Scientist: How does a small helical binder grip a protein crowded with lysine and arginine, whose charged, flexible side chains are so comfortable in water? The target is small ribosomal subunit protein bS20 from an unclassified Candidatus Saccharibacteria organism.

Target: MPNIKSAQKRMRQNTSRYRENLSAKRAMRQAIKDSYDAIATGQQQQAREHAKTAQKAIDKAVKKGVIKKNTAARKKSRLNRQLEQAFASTTKTKSTSGGSQKQTSGSKEREAGSKK

Starting 87-residue minibinder: DERVRPITRIMDQRAELERILIRLESARRVTREDIAFLRRLFREMNDILAEADDDEDDQKAIDRLLEIMNRIRRRIRAVEAKARRSQ

This is the structural model for those sequences.
């Protein structure tokens, strides 16, 4: 029965594709969770690294058809907004005497650091 | 009749969550048990957020969840920053 063998092959391929899509969805979910966890604990460098991983996983999920482009855009936008809220205000606070308020330039601070 | 999505269920508890957050944001002293509760609540909300289905879940409810998560984060960090300064 040639049709039966073809149907069995399609079933195996669909199962493998289903598992790959589930894995991509799980990877996306985990990277997003890790990003927000790092944001919550103030781990700025780790949060940025996890957010990069999350953005890649979100894009991969779009490519695999696991989520739509608009969904991906909302997930990225929300994540970027949370990063900005968590860490951009802290950066502004450091700009005065200890950190450097105008350190959009930062050059004075670098020269001082070099001497020390 | 219809299944209640996890995000809808937690947002139905919004009034209770708000009362808890107001109490903890107003408190002069936040205990270790309070911080542990806030961390658990944040983790639960983060799980719900990660599993939210943007086609089925209300986008306003997702944004409200993020707002609550942000308030929890800010309170935890404020308590931890105060503890560091006191030493």
């Amino acid at each position: 029965m040639p049709n039966i063998k073809s149907a069995q092959k399609r079933m195996r391929q669909n199962t493998s594709r289903y598992r790959e899509n589930l894995s991509a969805k799980r990877a996306m979910r985990q990277a997003i969770k890790d990003s927000y966890d790092a944001i919550a604990t103030g781990q700025q460098q780790q949060a940025r690294e996890h957010a990069k991983t999350a953005q890649k996983a979100i894009d991969k999920a779009v490519k695999k058809g696991v989520i739509k482009k608009n969904t991906a855009a909302r997930k990225k936008s929300r994540l970027n907004r949370q990063l900005e809220q968590a860490f951009a205000s802290t950066t502004k606070t450091k700009s005065t005497s200890g950190g450097s308020q105008k350190q959009t330039s930062g050059s004075k601070e670098r020269e001082a650091g070099s001497k020390k | 009749d219809e299944r209640v999505r996890p995000i809808t269920r937690i947002m139905d508890q919004r009034a209770e969550l708000e009362r808890i957050l107001i109490r903890l944001e107003s408190a002069r002293r936040v205990t270790r048990e309070d911080i542990a509760f806030l961390r658990r609540l944040f983790r639960e909300m983060n799980d719900i957020l990660a599993e939210a289905d943007d086609d089925e879940d209300d986008q306003k409810a997702i944004d409200r969840l993020l707002e609550i998560m942000n308030r929890i984060r800010r309170r935890i960090r404020a308590v931890e920053a105060k503890a560091r300064r006191s030493q």

Colleague: In the starting model, the binder's second and third helices lie against two helical stretches of the target. All structures and binding outcomes here are predictions, with no measured affinities behind them.

Scientist: What happens with R39Y in binder helix 2 and D63E in helix 3?

Colleague: Computed binding goes up, and this mutant becomes the current lead. Where R39 only grazes target T41, the tyrosine ring rests against target A40 and T41. The longer acid at 63 switches its salt bridge from target R78 to R81, and binder M69 gains contact with target Y36. Either substitution could be responsible.

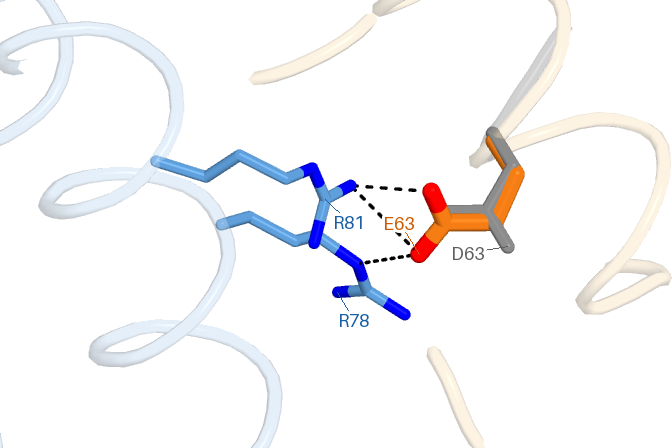
D63E near target R78 and R81, with the old side chain gray, the new one orange and target residues blue. Here and below, any dashes link polar atoms that lie close in one sampled model; the text counts only contacts that most of the models share.

Scientist: What about D55Q in the connecting loop, with M69V and R77E in helix 3?

Colleague: The calculation strongly disfavors them, and no reliable pose emerges. In the current lead, D55 pairs with target K68, M69 meets target Y36, and R77 brushes target A86 and F87. Disturbing any of these might matter.

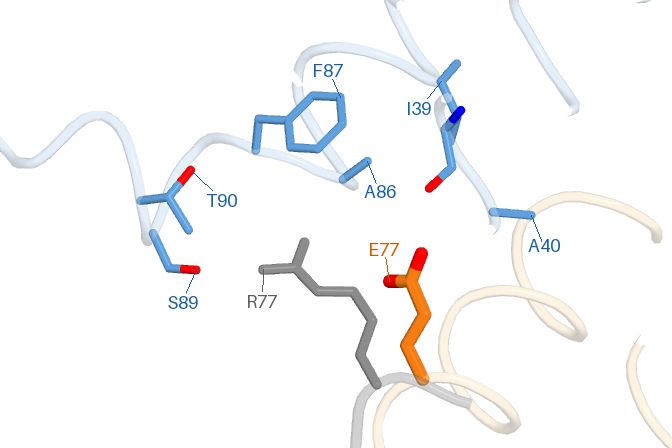
R77E laid onto the earlier pose, near target I39, A40, A86 and F87.

Scientist: And D58Y in the loop with I62V in helix 3?

Colleague: The modelled interaction gets much weaker. Position 58 goes from no steady contact to merely skimming target R78, while the shorter valine loses isoleucine's packing there. The pose shifts, bringing binder R5 near the like-charged target R74. Binder I7 and M11 gain contacts, but Y39 and F42 lose theirs with target A40.

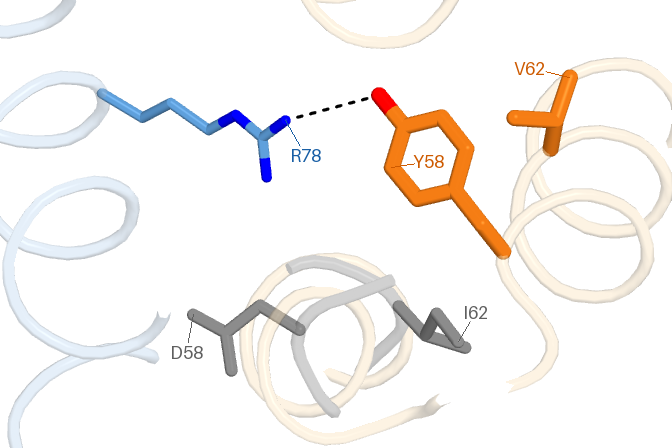
I62V and D58Y beside target R78, with the old binder laid onto the new pose.

Scientist: How does F42L in helix 2 fare with N70E and I76L in helix 3?

Colleague: Computed binding falls sharply. F42 lies against target Y36 and A40, whereas leucine hardly reaches A40. E70 lacks asparagine's hydrogen bond to target Q85, and position 76 loses its faint touch on target A40. Binder Y39 also loses its packing, so the whole patch may loosen.

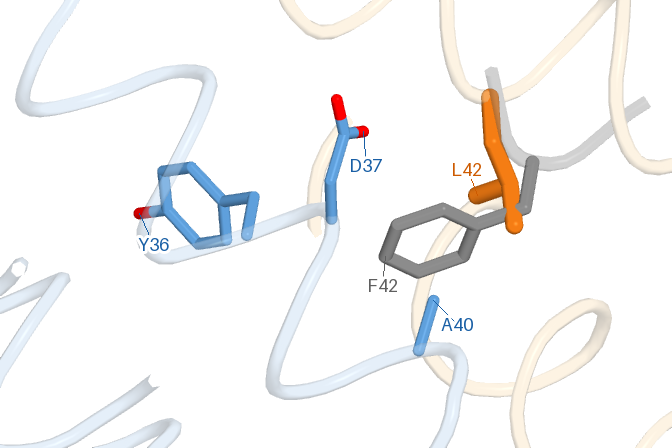
F42L beside target Y36, D37 and A40.

Scientist: Suppose helix 2 takes F42M and A50V, and helix 3 takes A61E?

Colleague: That is predicted to strengthen binding, and all three join the current lead. A50 offers a backbone hydrogen bond to target R29; valine instead nestles against target R29, I32 and K33. Long basic side chains have greasy stems, which plausibly suit it. M42 keeps target A40 but gives up Y36, and position 61 stays out of contact. Neighboring contacts rearrange too, so valine's role is an inference.

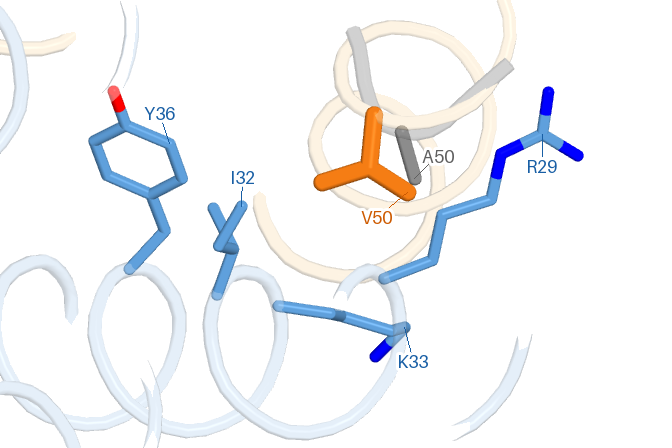
A50V among target R29, I32, K33 and Y36.

Scientist: What do D47S in helix 2 and R71D and S86Q in helix 3 do?

Colleague: The calculation favors this mutant, making it the current lead. Serine still touches target K33 but forfeits the salt bridge, while binder E56 gains one with target R74. Positions 71 and 86 make no lasting contact before or after, so the contacts don't clearly explain the gain.

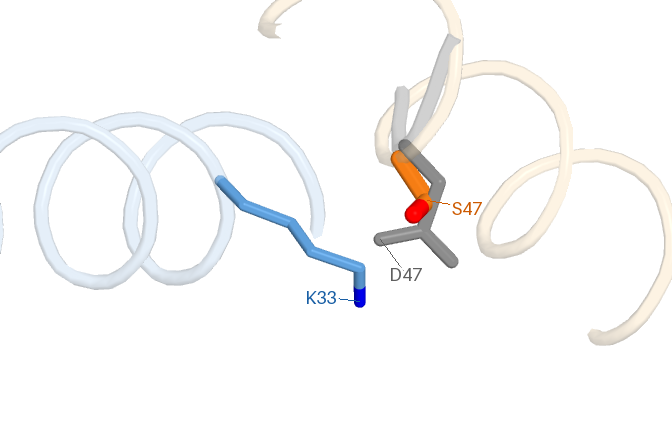
D47S beside target K33.

Scientist: And E56D in the loop with R77A?

Colleague: Computed binding is about unchanged, so the current lead stays. The shorter acid still pairs with target R74, though its hydrogen bond to target T71 goes. Alanine drops arginine's hydrogen bond to the backbone of target I39. Both bonds appear dispensable here.

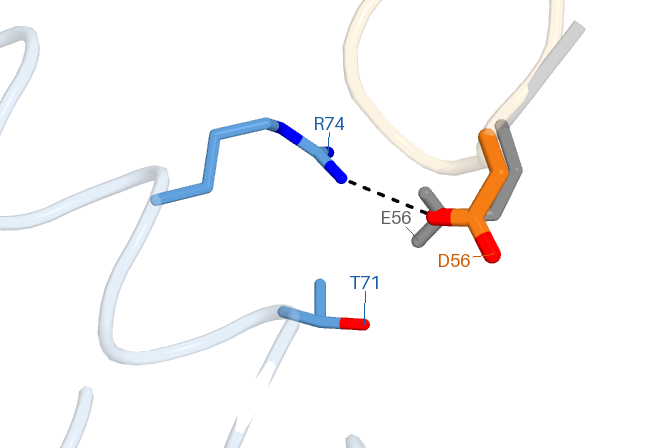
E56D near target T71 and R74.

Scientist: What about the binder's R29D, in an earlier loop, with N46T in helix 2 and E63D?

Colleague: They are predicted to weaken binding greatly. N46 hydrogen-bonds to target D37 and the backbone of target Y36; threonine touches both but bonds to neither. Binder position 29 remains out of contact, and either acid at 63 bridges target R78 and R81. That suggests the lost amide matters, without isolating it.

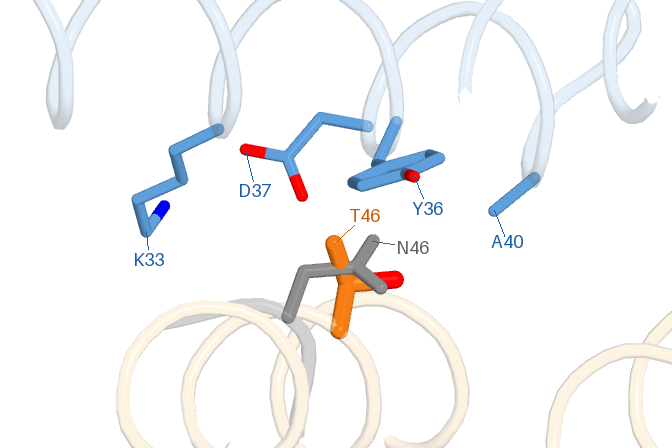
N46T beside target Y36 and D37.

Scientist: How do S47R and E51R, both in helix 2, compare?

Colleague: The modelled interaction holds roughly level, and neither is kept. R47 lies against target K33 as serine does, and position 51 loses only a glancing contact with target R29. Positive charge seems tolerable at these spots.

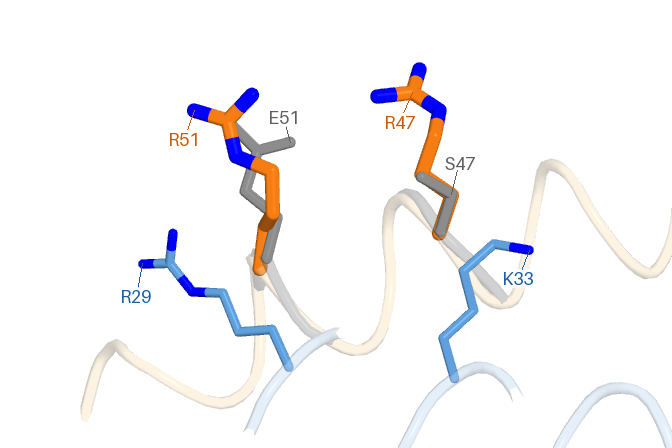
S47R and E51R near target R29 and K33.

Scientist: And E51R with E56Q and, in helix 3, R73E?

Colleague: Computed binding drops steeply, leaving no trustworthy pose. E56Q removes the charge that pairs with target R74, and R73E shortens and reverses the charge of a side chain lying across target I39, A40 and A86. Since the previous mutant tolerates E51R, these two are likelier causes.

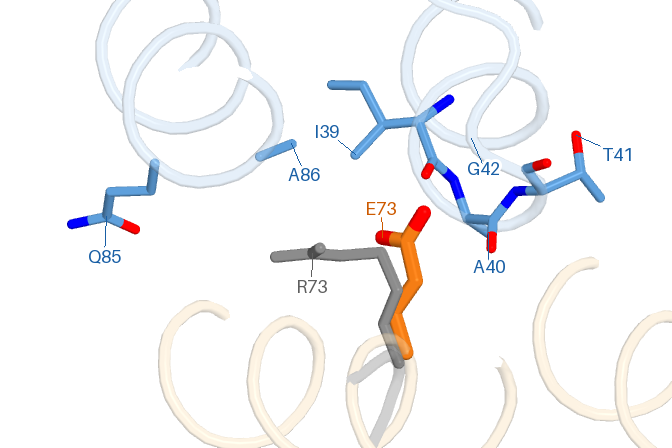
R73E laid onto the earlier pose, near target I39, A40 and A86.

Scientist: What comes of E56T with Q59W and N70H in helix 3?

Colleague: The modelled interaction gets weaker. T56 loses target T71 and R74. Tryptophan keeps glutamine's packing against target R74 and has a backbone hydrogen bond with target R78, but the bond to R74 disappears. Histidine merely leans on target Q85, where asparagine bonds to Q82 and Q85. Packing seems a poor exchange for these polar links.

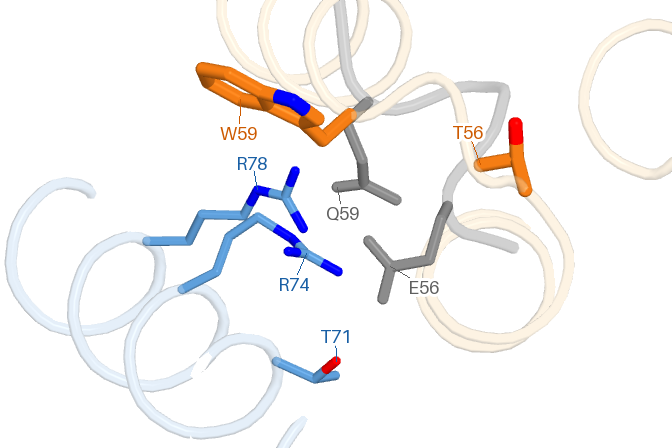
Q59W and E56T near target T71, R74 and R78.

Scientist: And R43F in helix 2 with E56Q?

Colleague: This pair is heavily disfavored by the calculation, with no dependable pose. Phenylalanine replaces an arginine that rests against the acidic target D37, and position 56 again loses its charge. E56Q recurs, but the uncharged T56 mutant retains a pose, so charge loss alone may not explain it.

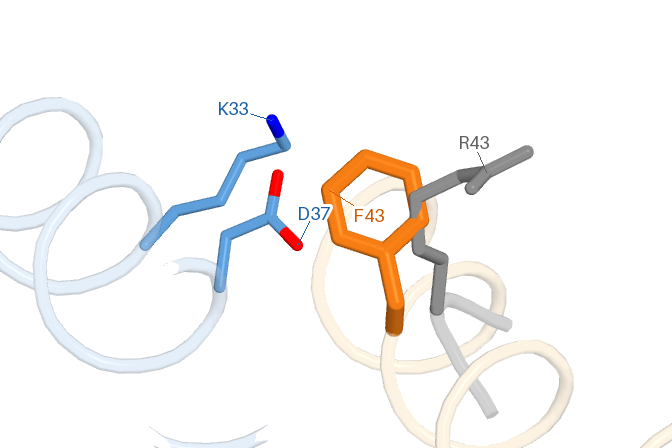
R43F near target K33 and D37.

Scientist: What about Y39A with N46M?

Colleague: Computed binding goes far down. Alanine no longer reaches target T41, and methionine touches target Y36 without asparagine's hydrogen bonds. As with threonine, contact alone at 46 seems insufficient, though losing the tyrosine could contribute.

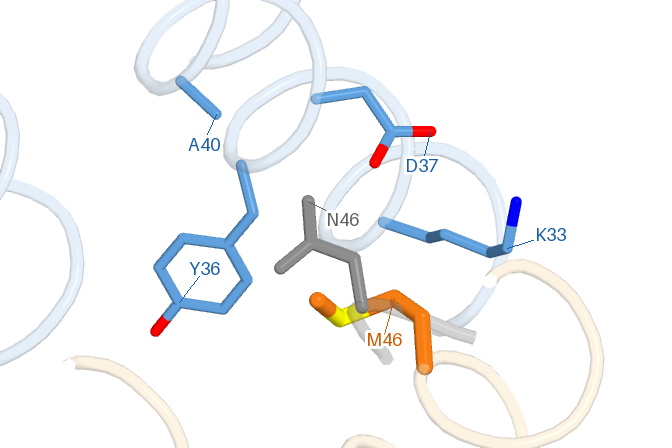
N46M beside target Y36 and D37.

Scientist: How do S47D, R73F and R77F fare?

Colleague: They are predicted to weaken binding substantially. F73 keeps target A40 but loses I39 and A86, while F77 loses the bond to target I39. D47 still touches target K33. Earlier leads carry D47, and R77A appears tolerated, so suspicion falls mainly on position 73.

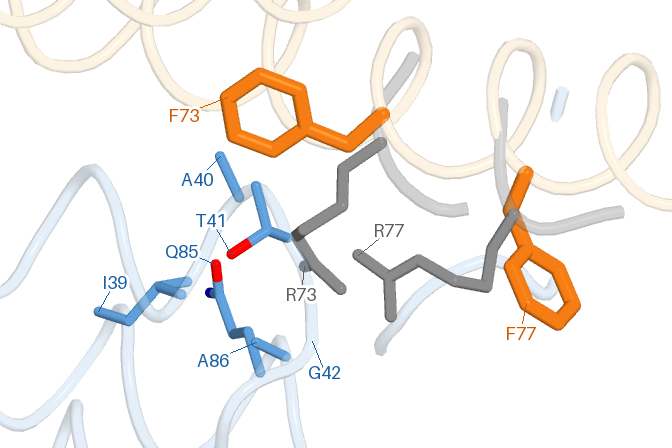
R73F and R77F near target I39, A40 and A86.

Scientist: And Y39M, E51M and R77W?

Colleague: Computed binding scarcely moves, and the current lead stands. M39 meets target A40 as well as T41, and position 51 still just brushes target R29. Tryptophan moves the backbone hydrogen bond from target I39 to A40 and covers A40 and G42. These look like comparable alternatives.

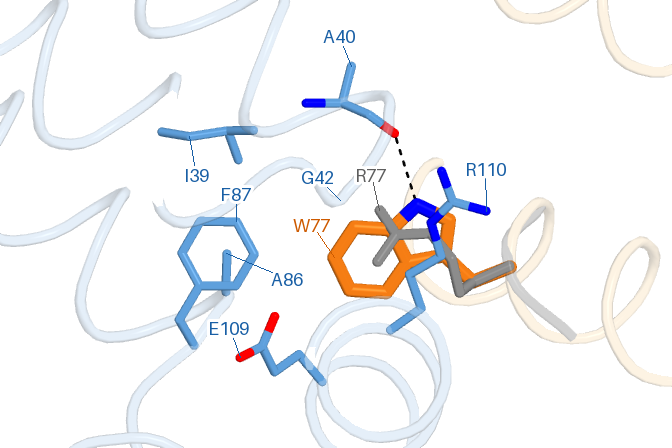
R77W near target I39, A40 and G42, with the old binder laid onto the new pose.

Scientist: What about L49W and E51W in helix 2, with L66K in helix 3?

Colleague: The modelled interaction becomes far weaker. W49 loses leucine's contact with target Y36, perhaps through excess bulk. K66 keeps target R78 but loses Q82, and puts positive charge beside an arginine. Position 51 stays marginal, and binder D53 loses its salt bridge to target K75.

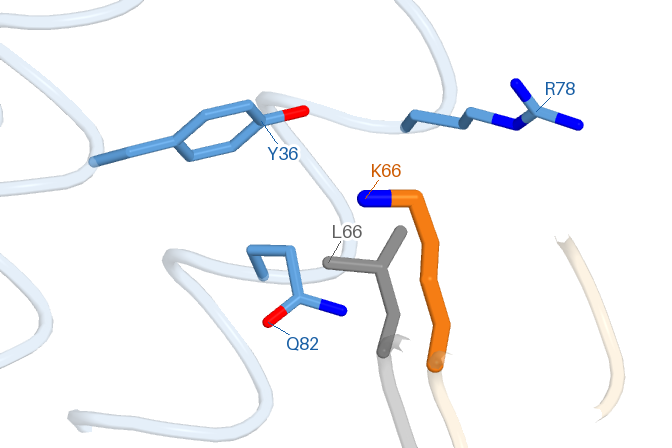
L66K among target Y36, R78 and Q82.

Scientist: And Y39H, N46R and D54W, all in helix 2?

Colleague: The calculation disfavors them severely and gives no credible pose. They replace the tyrosine on target T41, the amide bonded to target Y36 and D37, and an acid pairing with target K25, R29 and K75. Their effects can't be separated.

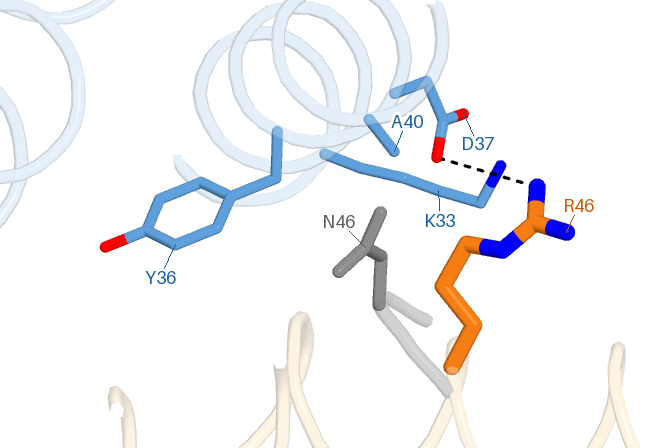
N46R near target K33, Y36 and D37.

Scientist: Which design comes out best overall?

Colleague: The one carrying R39Y, F42M, D47S, A50V, A61E, D63E, R71D and S86Q. Its computed binding is far stronger than the starting design's, and its interface is confidently predicted.

Final sequence: DERVRPITRIMDQRAELERILIRLESARRVTREDIAFLYRLMREMNSILVEADDDEDDQKEIERLLEIMNDIRRRIRAVEAKARRQQ

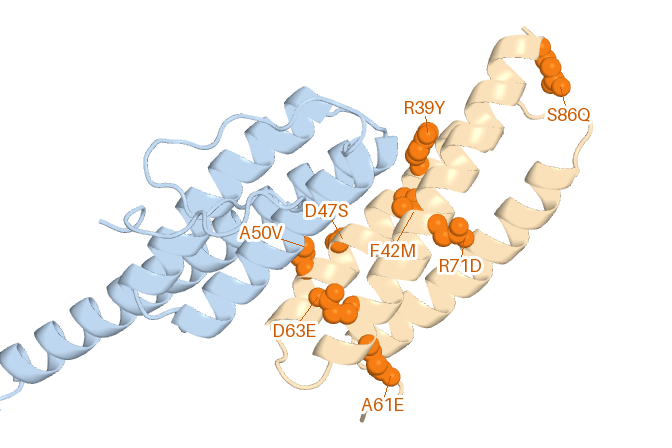
The final complex, with the target pale blue, the binder pale orange and side chains that differ from the start as orange spheres.

Scientist: So what does this target want from a binder?

Colleague: The predictions favor acids at binder positions 53, 54, 56 and 63, facing the target's lysines and arginines. They favor amides at 46, 59 and 70 for hydrogen bonding, and moderate nonpolar side chains at 49, 50, 62 and 66 for packing. Around target I39 to T41, they favor tyrosine or methionine at binder 39, methionine or phenylalanine at 42, and arginine at 73.

Binder positions 47, 51 and 77 seem more permissive. Because the substitutions come in groups, these preferences are inferences, but the predictions argue against stripping the interface acids, replacing N46 or R73, or putting large rings or positive charge in place of the packing leucines.